# A minibinder against a DUF6950 family protein

The target was a DUF6950 family protein from Azorhizobium sp. AG788.

Target sequence: MAEVSDIAGYMQAAATKRFAWGARFSGSQDCCTFAWDWVALRTGVDAMADLRGRYGDMQEALSLLRANGCETLSEAVRQGAARAGLVETAQPRLGDIGLVAMDMEDGRLGAEVLCVRLSTAWAAPTVRGVAETRAPASICWRVP

Starting binder: MAKYPGTIYVDVYMGEDGLTRADLERAGAHPVRYSLRPEQLPDFLRVVREAAERKGLSVVLEINPP

In silico complex, binder last:
Amino acid sequence: MAEVSDIAGYMQAAATKRFAWGARFSGSQDCCTFAWDWVALRTGVDAMADLRGRYGDMQEALSLLRANGCETLSEAVRQGAARAGLVETAQPRLGDIGLVAMDMEDGRLGAEVLCVRLSTAWAAPTVRGVAETRAPASICWRVP
Amino acid sequence: MAKYPGTIYVDVYMGEDGLTRADLERAGAHPVRYSLRPEQLPDFLRVVREAAERKGLSVVLEINPP
């Protein structure tokens, strides 16, 4: 299980990164690379290895998902979780990942976002840094 | 909860036009919390307000700790 200091360090590093779809610039991240980079640190498996840098907006990201046989973000995350050996859990713990419906600063209400679990909230990066919500996740995976 | 010295929290509630914060809380809205440095606040407010205007939404902001 993740220690509080491990996740705090990860969150501090994430707070300094710029948001960019596909994490295509040095020192950038998006919500998927934020979550999957954390999983890669914990498991050694990088679910973004063949996607990072290959999309520059949401439309392109969705097109890549469809090319990989996924119609939704949920399907893609399930495949990545399976590749990383993660199991679903109903009891989120510090350092887990989950899919959360978030009202984003760009006006997308209820957007499905891949997040990392903090003590009492889910976190995801935005253009303005990492944002948090106490909304529940629809699906959660245990990250060892 | 301010994680670093010199930062503020901004809780953002979005919803249908004309709603107050109390209305949104009664409807069970979950705000999104941003950790900002004070100098980021004007640009943050502009971006959120412009996005909400584009989509016809109300935005209610709470700066914490007030």
């Amino acid at each position: 299980m993740a220690e509080v200091s491990d996740i705090a360090g990860y969150m501090q590093a994430a707070a300094t990164k710029r948001f960019a779809w596909g994490a295509r610039f040095s020192g950038s991240q998006d919500c998927c690379t934020f979550a999957w980079d954390w999983v890669a640190l914990r498991t050694g498996v990088d679910a973004m290895a063949d996607l990072r840098g290959r999309y520059g907006d949401m439309q392109e990201a969705l097109s890549l998902l469809r090319a990989n046989g996924c119609e939704t973000l949920s399907e893609a995350v399930r495949q990545g979780a399976a590749r990383a050996g993660l199991v679903e859990t109903a009891q989120p713990r510090l350092g887990d990942i989950g899919l959360v419906a978030m009202d984003m600063e760009d006006g997308r209400l209820g957007a499905e976002v891949l997040c990392v679990r903090l003590s009492t909230a889910w976190a995801a990066p935005t253009v303005r840094g990492v944002a948090e919500t106490r909304a529940p996740a629809s699906i959660c995976w245990r990250v060892p | 909860m301010a994680k670093y010295p010199g930062t503020i929290y901004v809780d953002v509630y979005m919803g249908e036009d004309g709603l107050t914060r109390a209305d949104l809380e009664r409807a069970g809205a979950h705000p999104v919390r941003y950790s900002l440095r004070p100098e980021q606040l004007p640009d943050f407010l502009r971006v959120v307000r412009e996005a909400a205007e584009r989509k016809g939404l109300s935005v209610v902001l709470e700066i914490n700790p007030p």

All structures and changes in binding described here were computed, not measured.

The 66-residue binder laid its third strand against the target: Arg33 paired backbones with target Glu132, Val32 touched Met102 and Ala131, and Tyr34 hydrogen-bonded to the backbone of Glu105. Along the binder's helix, Phe44 and Val47 met target Arg128, while Val48, Ala51 and Lys55 lined the target's Glu105–Gly107 loop. Binder Lys3 formed a salt bridge with target Glu132.

## Step 1: Phe44 to Tyr

With Phe44 to Tyr, the target was predicted to be held far more weakly. The helix phenylalanine had rested against target Arg128, and the variant could not be placed reliably. The added hydroxyl may have been hard to accommodate.

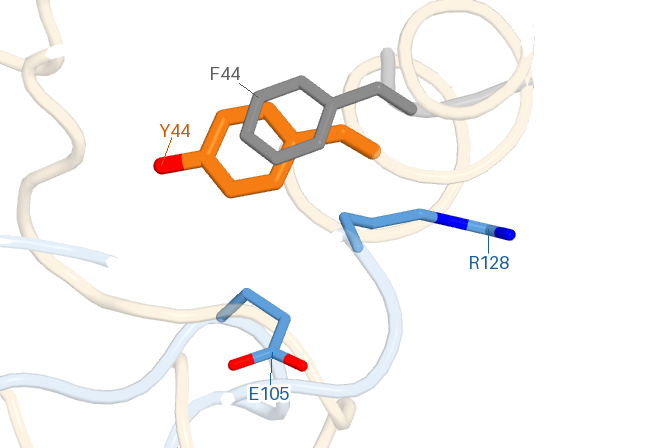
Phe44 to Tyr on the earlier pose, with the old side chain gray, the new one orange, and target Glu105 and Arg128 blue. Here and below, any dashes link polar atoms that lie close in one sampled model; the text follows the consensus of the predictions, so the two can differ.

## Step 2: His30 to Asp, Asp43 to Glu, Gly56 to Asp

Together, these swaps greatly weakened predicted binding. Loop residue His30 had lain against target Arg134, Ala135 and Pro136; Asp43 had grazed Arg128, and Gly56 had no lasting contact. No dependable pose emerged, and no single swap could be blamed.

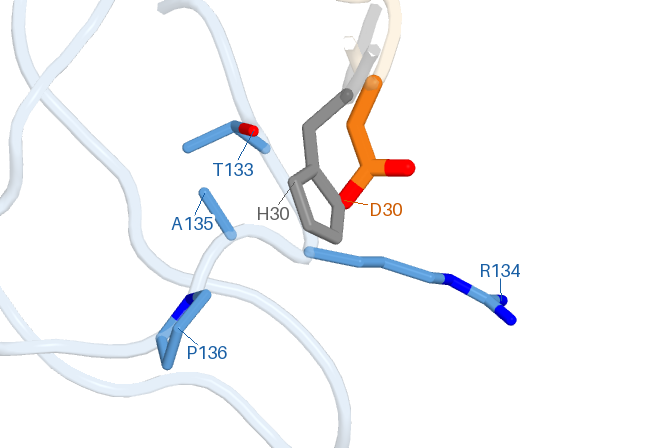
His30 to Asp on the earlier pose, beside target Thr133 to Pro136.

## Step 3: Arg33 to Leu

Arg33 to Leu left the starting design the better predicted binder. The variant's placement was uncertain. Leucine could in principle keep the backbone bond to target Glu132, but lacked a positive charge to complement that glutamate.

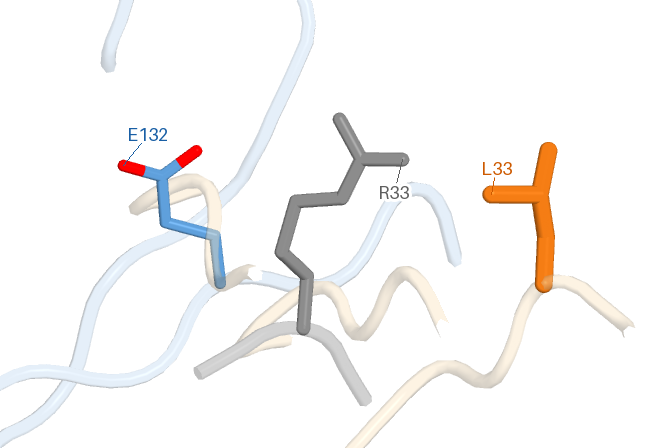
Arg33 to Leu on the earlier pose, beside target Glu132.

## Step 4: Lys3 to Leu

Incorporating Lys3 to Leu boosted predicted affinity greatly, making this variant the current lead. The loop residue traded its salt bridge with target Glu132 for packing against Met11, Ala15 and Val130. Covering that hydrophobic patch was probably worth more than an ion pair competing with water.

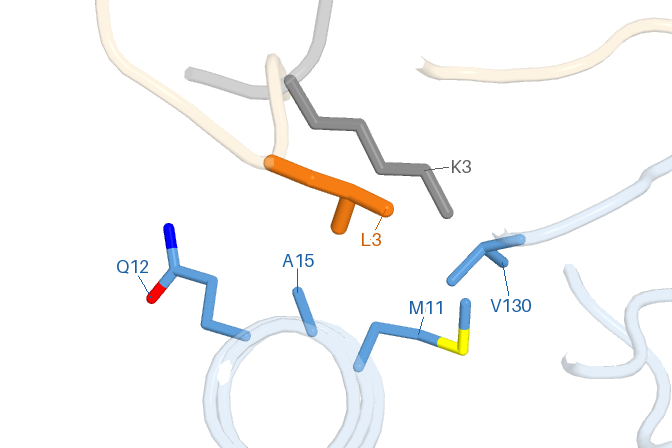
Lys3 to Leu, with the old binder on the new pose, near target Met11, Ala15 and Val130.

## Step 5: Leu3 to Phe

The Leu3 to Phe variant was expected to bind more weakly than the current lead. The ring reached the same target patch. Binder Met1 and Lys55 gained contacts, while Tyr34 left target Thr126. The contacts did not clearly explain the decline, though leucine's shape may have fitted better.

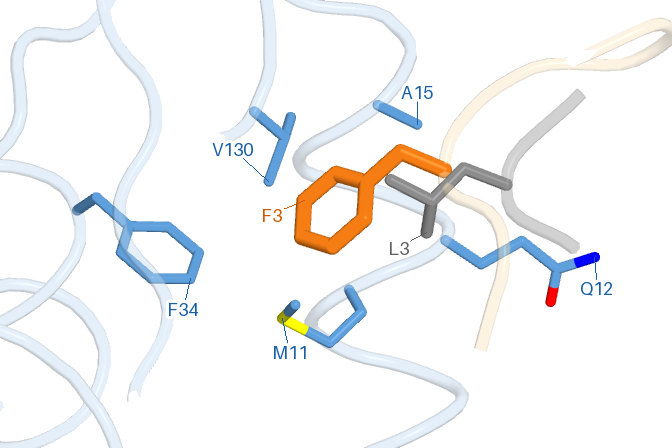
Leu3 to Phe among target Met11, Gln12, Ala15, Phe34 and Val130.

## Step 6: Val32 to Phe

Val32 to Phe fell far short of the current lead in predicted binding. The valine had nestled against target Met102 and Ala131, and the variant had no reliable pose. A large ring probably crowded the paired strands.

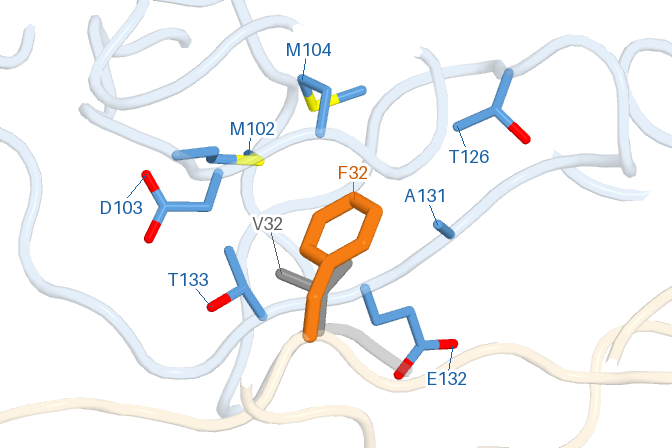
Val32 to Phe near target Met102, Thr126 and Ala131.

## Step 7: Val32 to Ala, Phe44 to Tyr, Lys55 to Arg

With these three swaps, the modelled hold on the target was much weaker. The original residues had touched target Met102 and Ala131, Glu105 and Arg128, and Gly107, respectively. The variant could not be positioned with confidence. Tyr44 had already been costly alone, so the other swaps could not be judged.

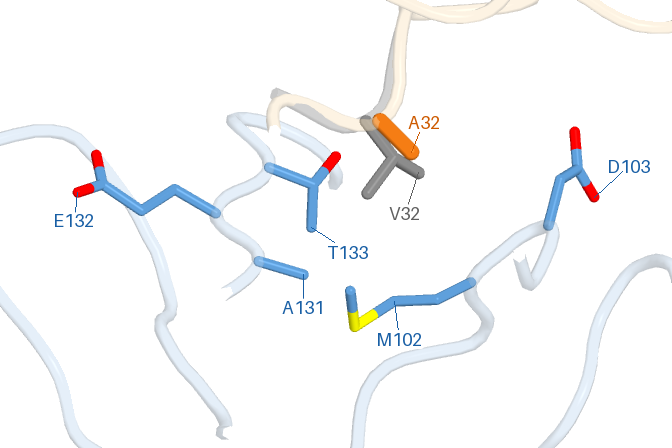
Val32 to Ala on the earlier pose, near target Met102 and Ala131.

## Step 8: Ala51 to Arg

The predicted effect of Ala51 to Arg was a sharp weakening of binding. This helix position still touched target Asp106 but formed no salt bridge. Binder Leu3 lost target Ala15 and Val130, and Met14 lost Gly107, suggesting that the long side chain disturbed the fit.

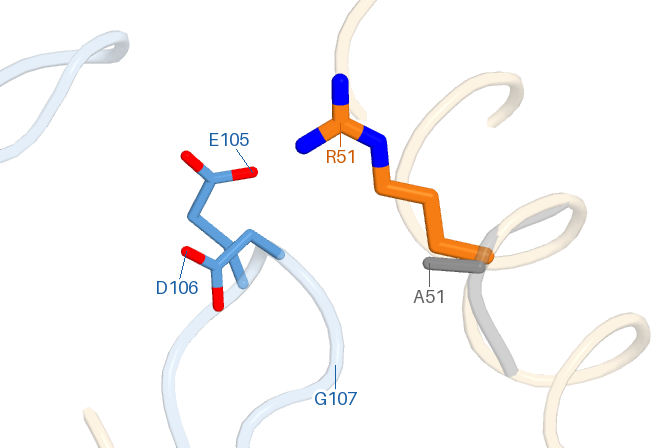
Ala51 to Arg beside target Glu105, Asp106 and Gly107.

## Step 9: Arg33 to Ala

After Arg33 to Ala, the current lead remained by far the better predicted binder. The backbone bond to target Glu132 survived, but the binder shifted. Since leucine had also lost ground, arginine's charge or reach probably helped set the pose.

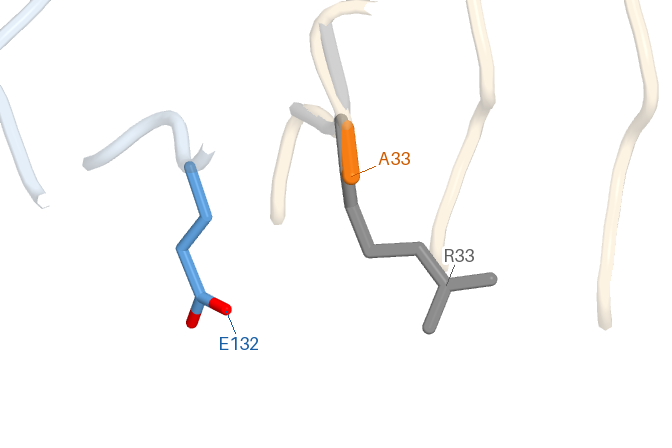
Arg33 to Ala beside target Glu132.

## Step 10: Ala29 to Arg

Introducing Ala29 to Arg raised predicted affinity, and the variant became the current lead. A loop position without steady contact now formed a salt bridge with target Asp103 and leaned on Leu109, uses suited to arginine's charged tip and aliphatic stem. The pose moved: binder Leu24 and Val47 reached target Glu105, and Asp43 paired with Arg128, while Leu3 left its hydrophobic patch. The gain may have reflected this whole rearrangement.

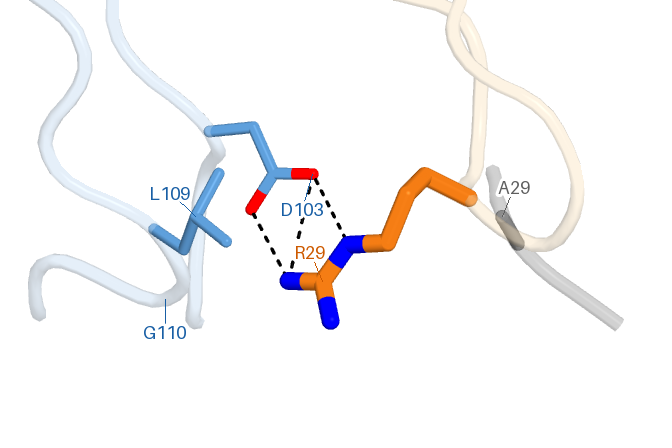
Ala29 to Arg near target Asp103, Leu109 and Gly110.

## Step 11: Phe44 to Ala

The Phe44 to Ala variant was expected to bind far less tightly. The ring had been lying against target Glu105, and without it no trustworthy pose appeared. A methyl group presumably could not fill the space.

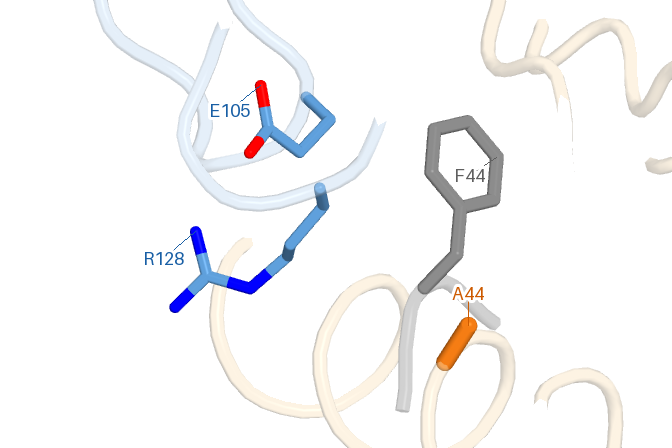
Phe44 to Ala on the earlier pose, near target Glu105 and Arg128.

## Step 12: Phe44 to Tyr

Assessed in this new background, Phe44 to Tyr underperformed the current lead in predicted binding. The ring exchanged target Glu105 for Arg128 as the binder shifted. Binder Leu3, Tyr4 and Met14 gained contacts, but the Leu24–Glu105 and Val32–Asp103 packing and the Asp43–Arg128 salt bridge disappeared. The position seemed to need a ring without a polar tip.

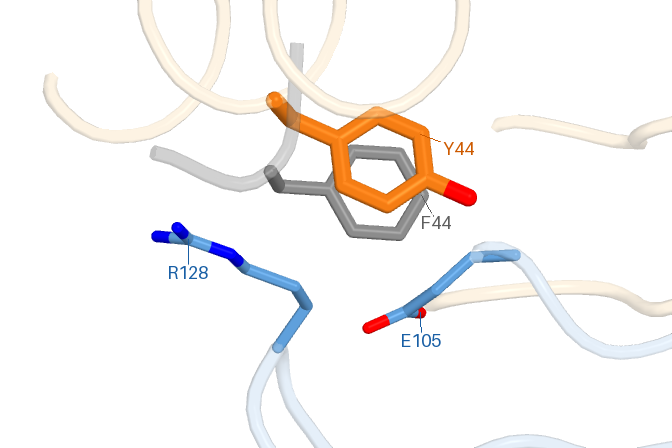
Phe44 to Tyr near target Glu105 and Arg128.

## Step 13: Asp43 to Glu

With Asp43 to Glu, the target was predicted to be held about equally tightly, and the swap was not kept. Both acids bridged from the helix to target Arg128, so the extra length apparently mattered little.

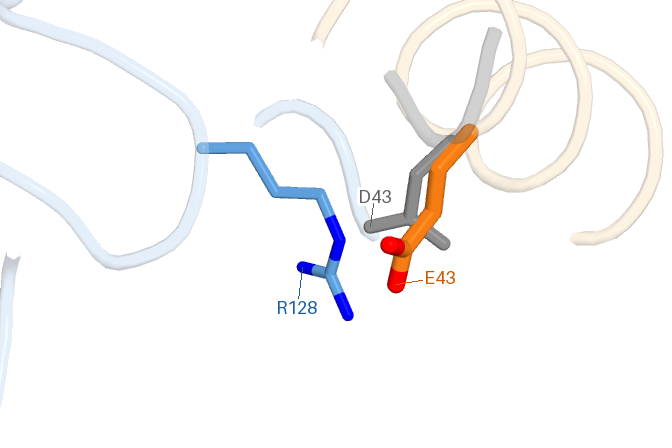
Asp43 to Glu beside target Arg128.

## Step 14: Ala22 to Val, Val48 to Ala, Asn64 to Tyr

These three swaps strengthened predicted binding, and all entered the current lead. Strand positions 22 and 64 had no steady target contact before or after, while Ala48 only brushed target Glu105, where valine had packed. Binder Arg33 gained a salt bridge with target Glu132, and Phe44 regained Arg128. The benefit may have been indirect and could not be assigned to one swap.

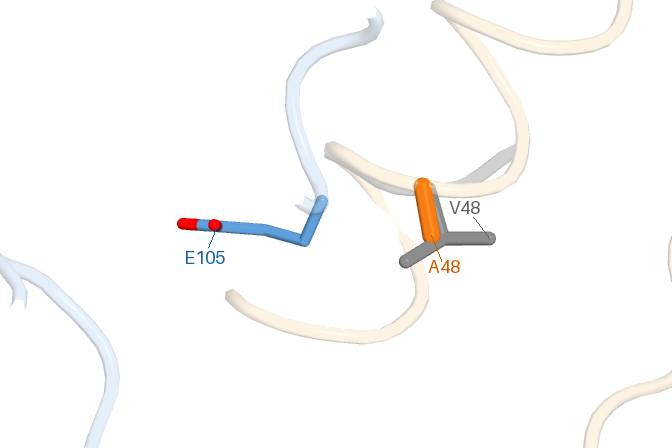
Val48 to Ala beside target Glu105.

## Step 15: Arg26 to Lys, Ala48 to Gly, Ala51 to Arg

This combination left the current lead much the stronger predicted binder. Position 26 lost its faint touch on target Leu109, and Gly48 grazed Arg128 instead of Glu105. Arg51 left target Asp106 and bridged to Glu105, but came near the like-charged Arg128. Despite some new contacts, binder Leu24 and Arg29 lost packing, and Pro31 lost its backbone bond to target Thr133. Arg51 was a suspect, given step 8, though glycine could also have loosened the helix.

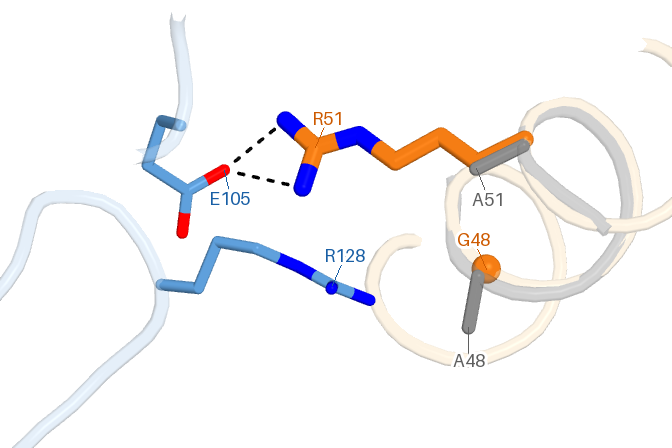
Ala51 to Arg and Ala48 to Gly, with the old binder on the new pose, near target Glu105 and Arg128.

## Step 16: Ala2 to Pro

Incorporating Ala2 to Pro left predicted affinity about unchanged, and the swap was not retained. Neither residue made steady target contact from this terminal loop, although binder Phe44 lost its packing on target Arg128.

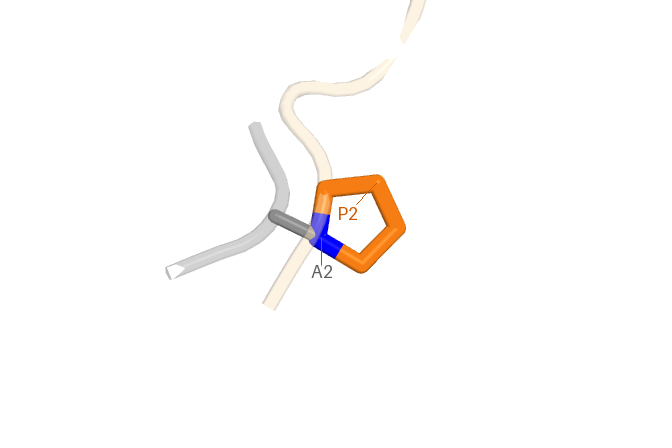
Ala2 to Pro, with no target residue close enough to be drawn.

## What the target wants from a binder

The best design came from step 14 and carried Leu3, Val22, Arg29, Ala48 and Tyr64. It had a confidently modelled interface and was predicted to bind far better than the start.

Final binder: MALYPGTIYVDVYMGEDGLTRVDLERAGRHPVRYSLRPEQLPDFLRVAREAAERKGLSVVLEIYPP

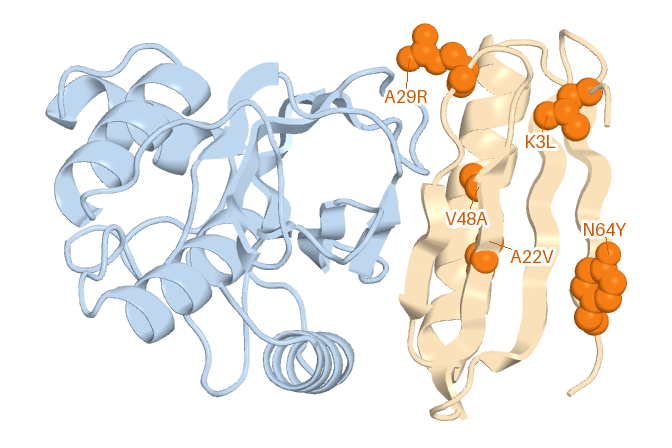
The final complex, with the target pale blue, the binder pale orange, and side chains that differ from the start as orange spheres.

The predictions favored a binder whose residues 31 to 35 made backbone hydrogen bonds along target Val130–Thr133. That stretch suited a compact valine at 32 against target Met102 and Ala131, and arginine at 33 facing Glu132. Binder Tyr34, never varied, hydrogen-bonded to target Asp103 and Glu105.

Around the strand, they favored arginine at 29 for target Asp103, either acid at 43 for Arg128, phenylalanine at 44 against Glu105 and Arg128, and a small alanine at 51 beside Asp106. Leucine was preferred at 3, although the contacts behind its early gain were absent from the final pose.

The predictions argued against a bulky ring at 32, leucine or alanine at 33, tyrosine or alanine at 44, and arginine at 51, even with acidic target residues nearby.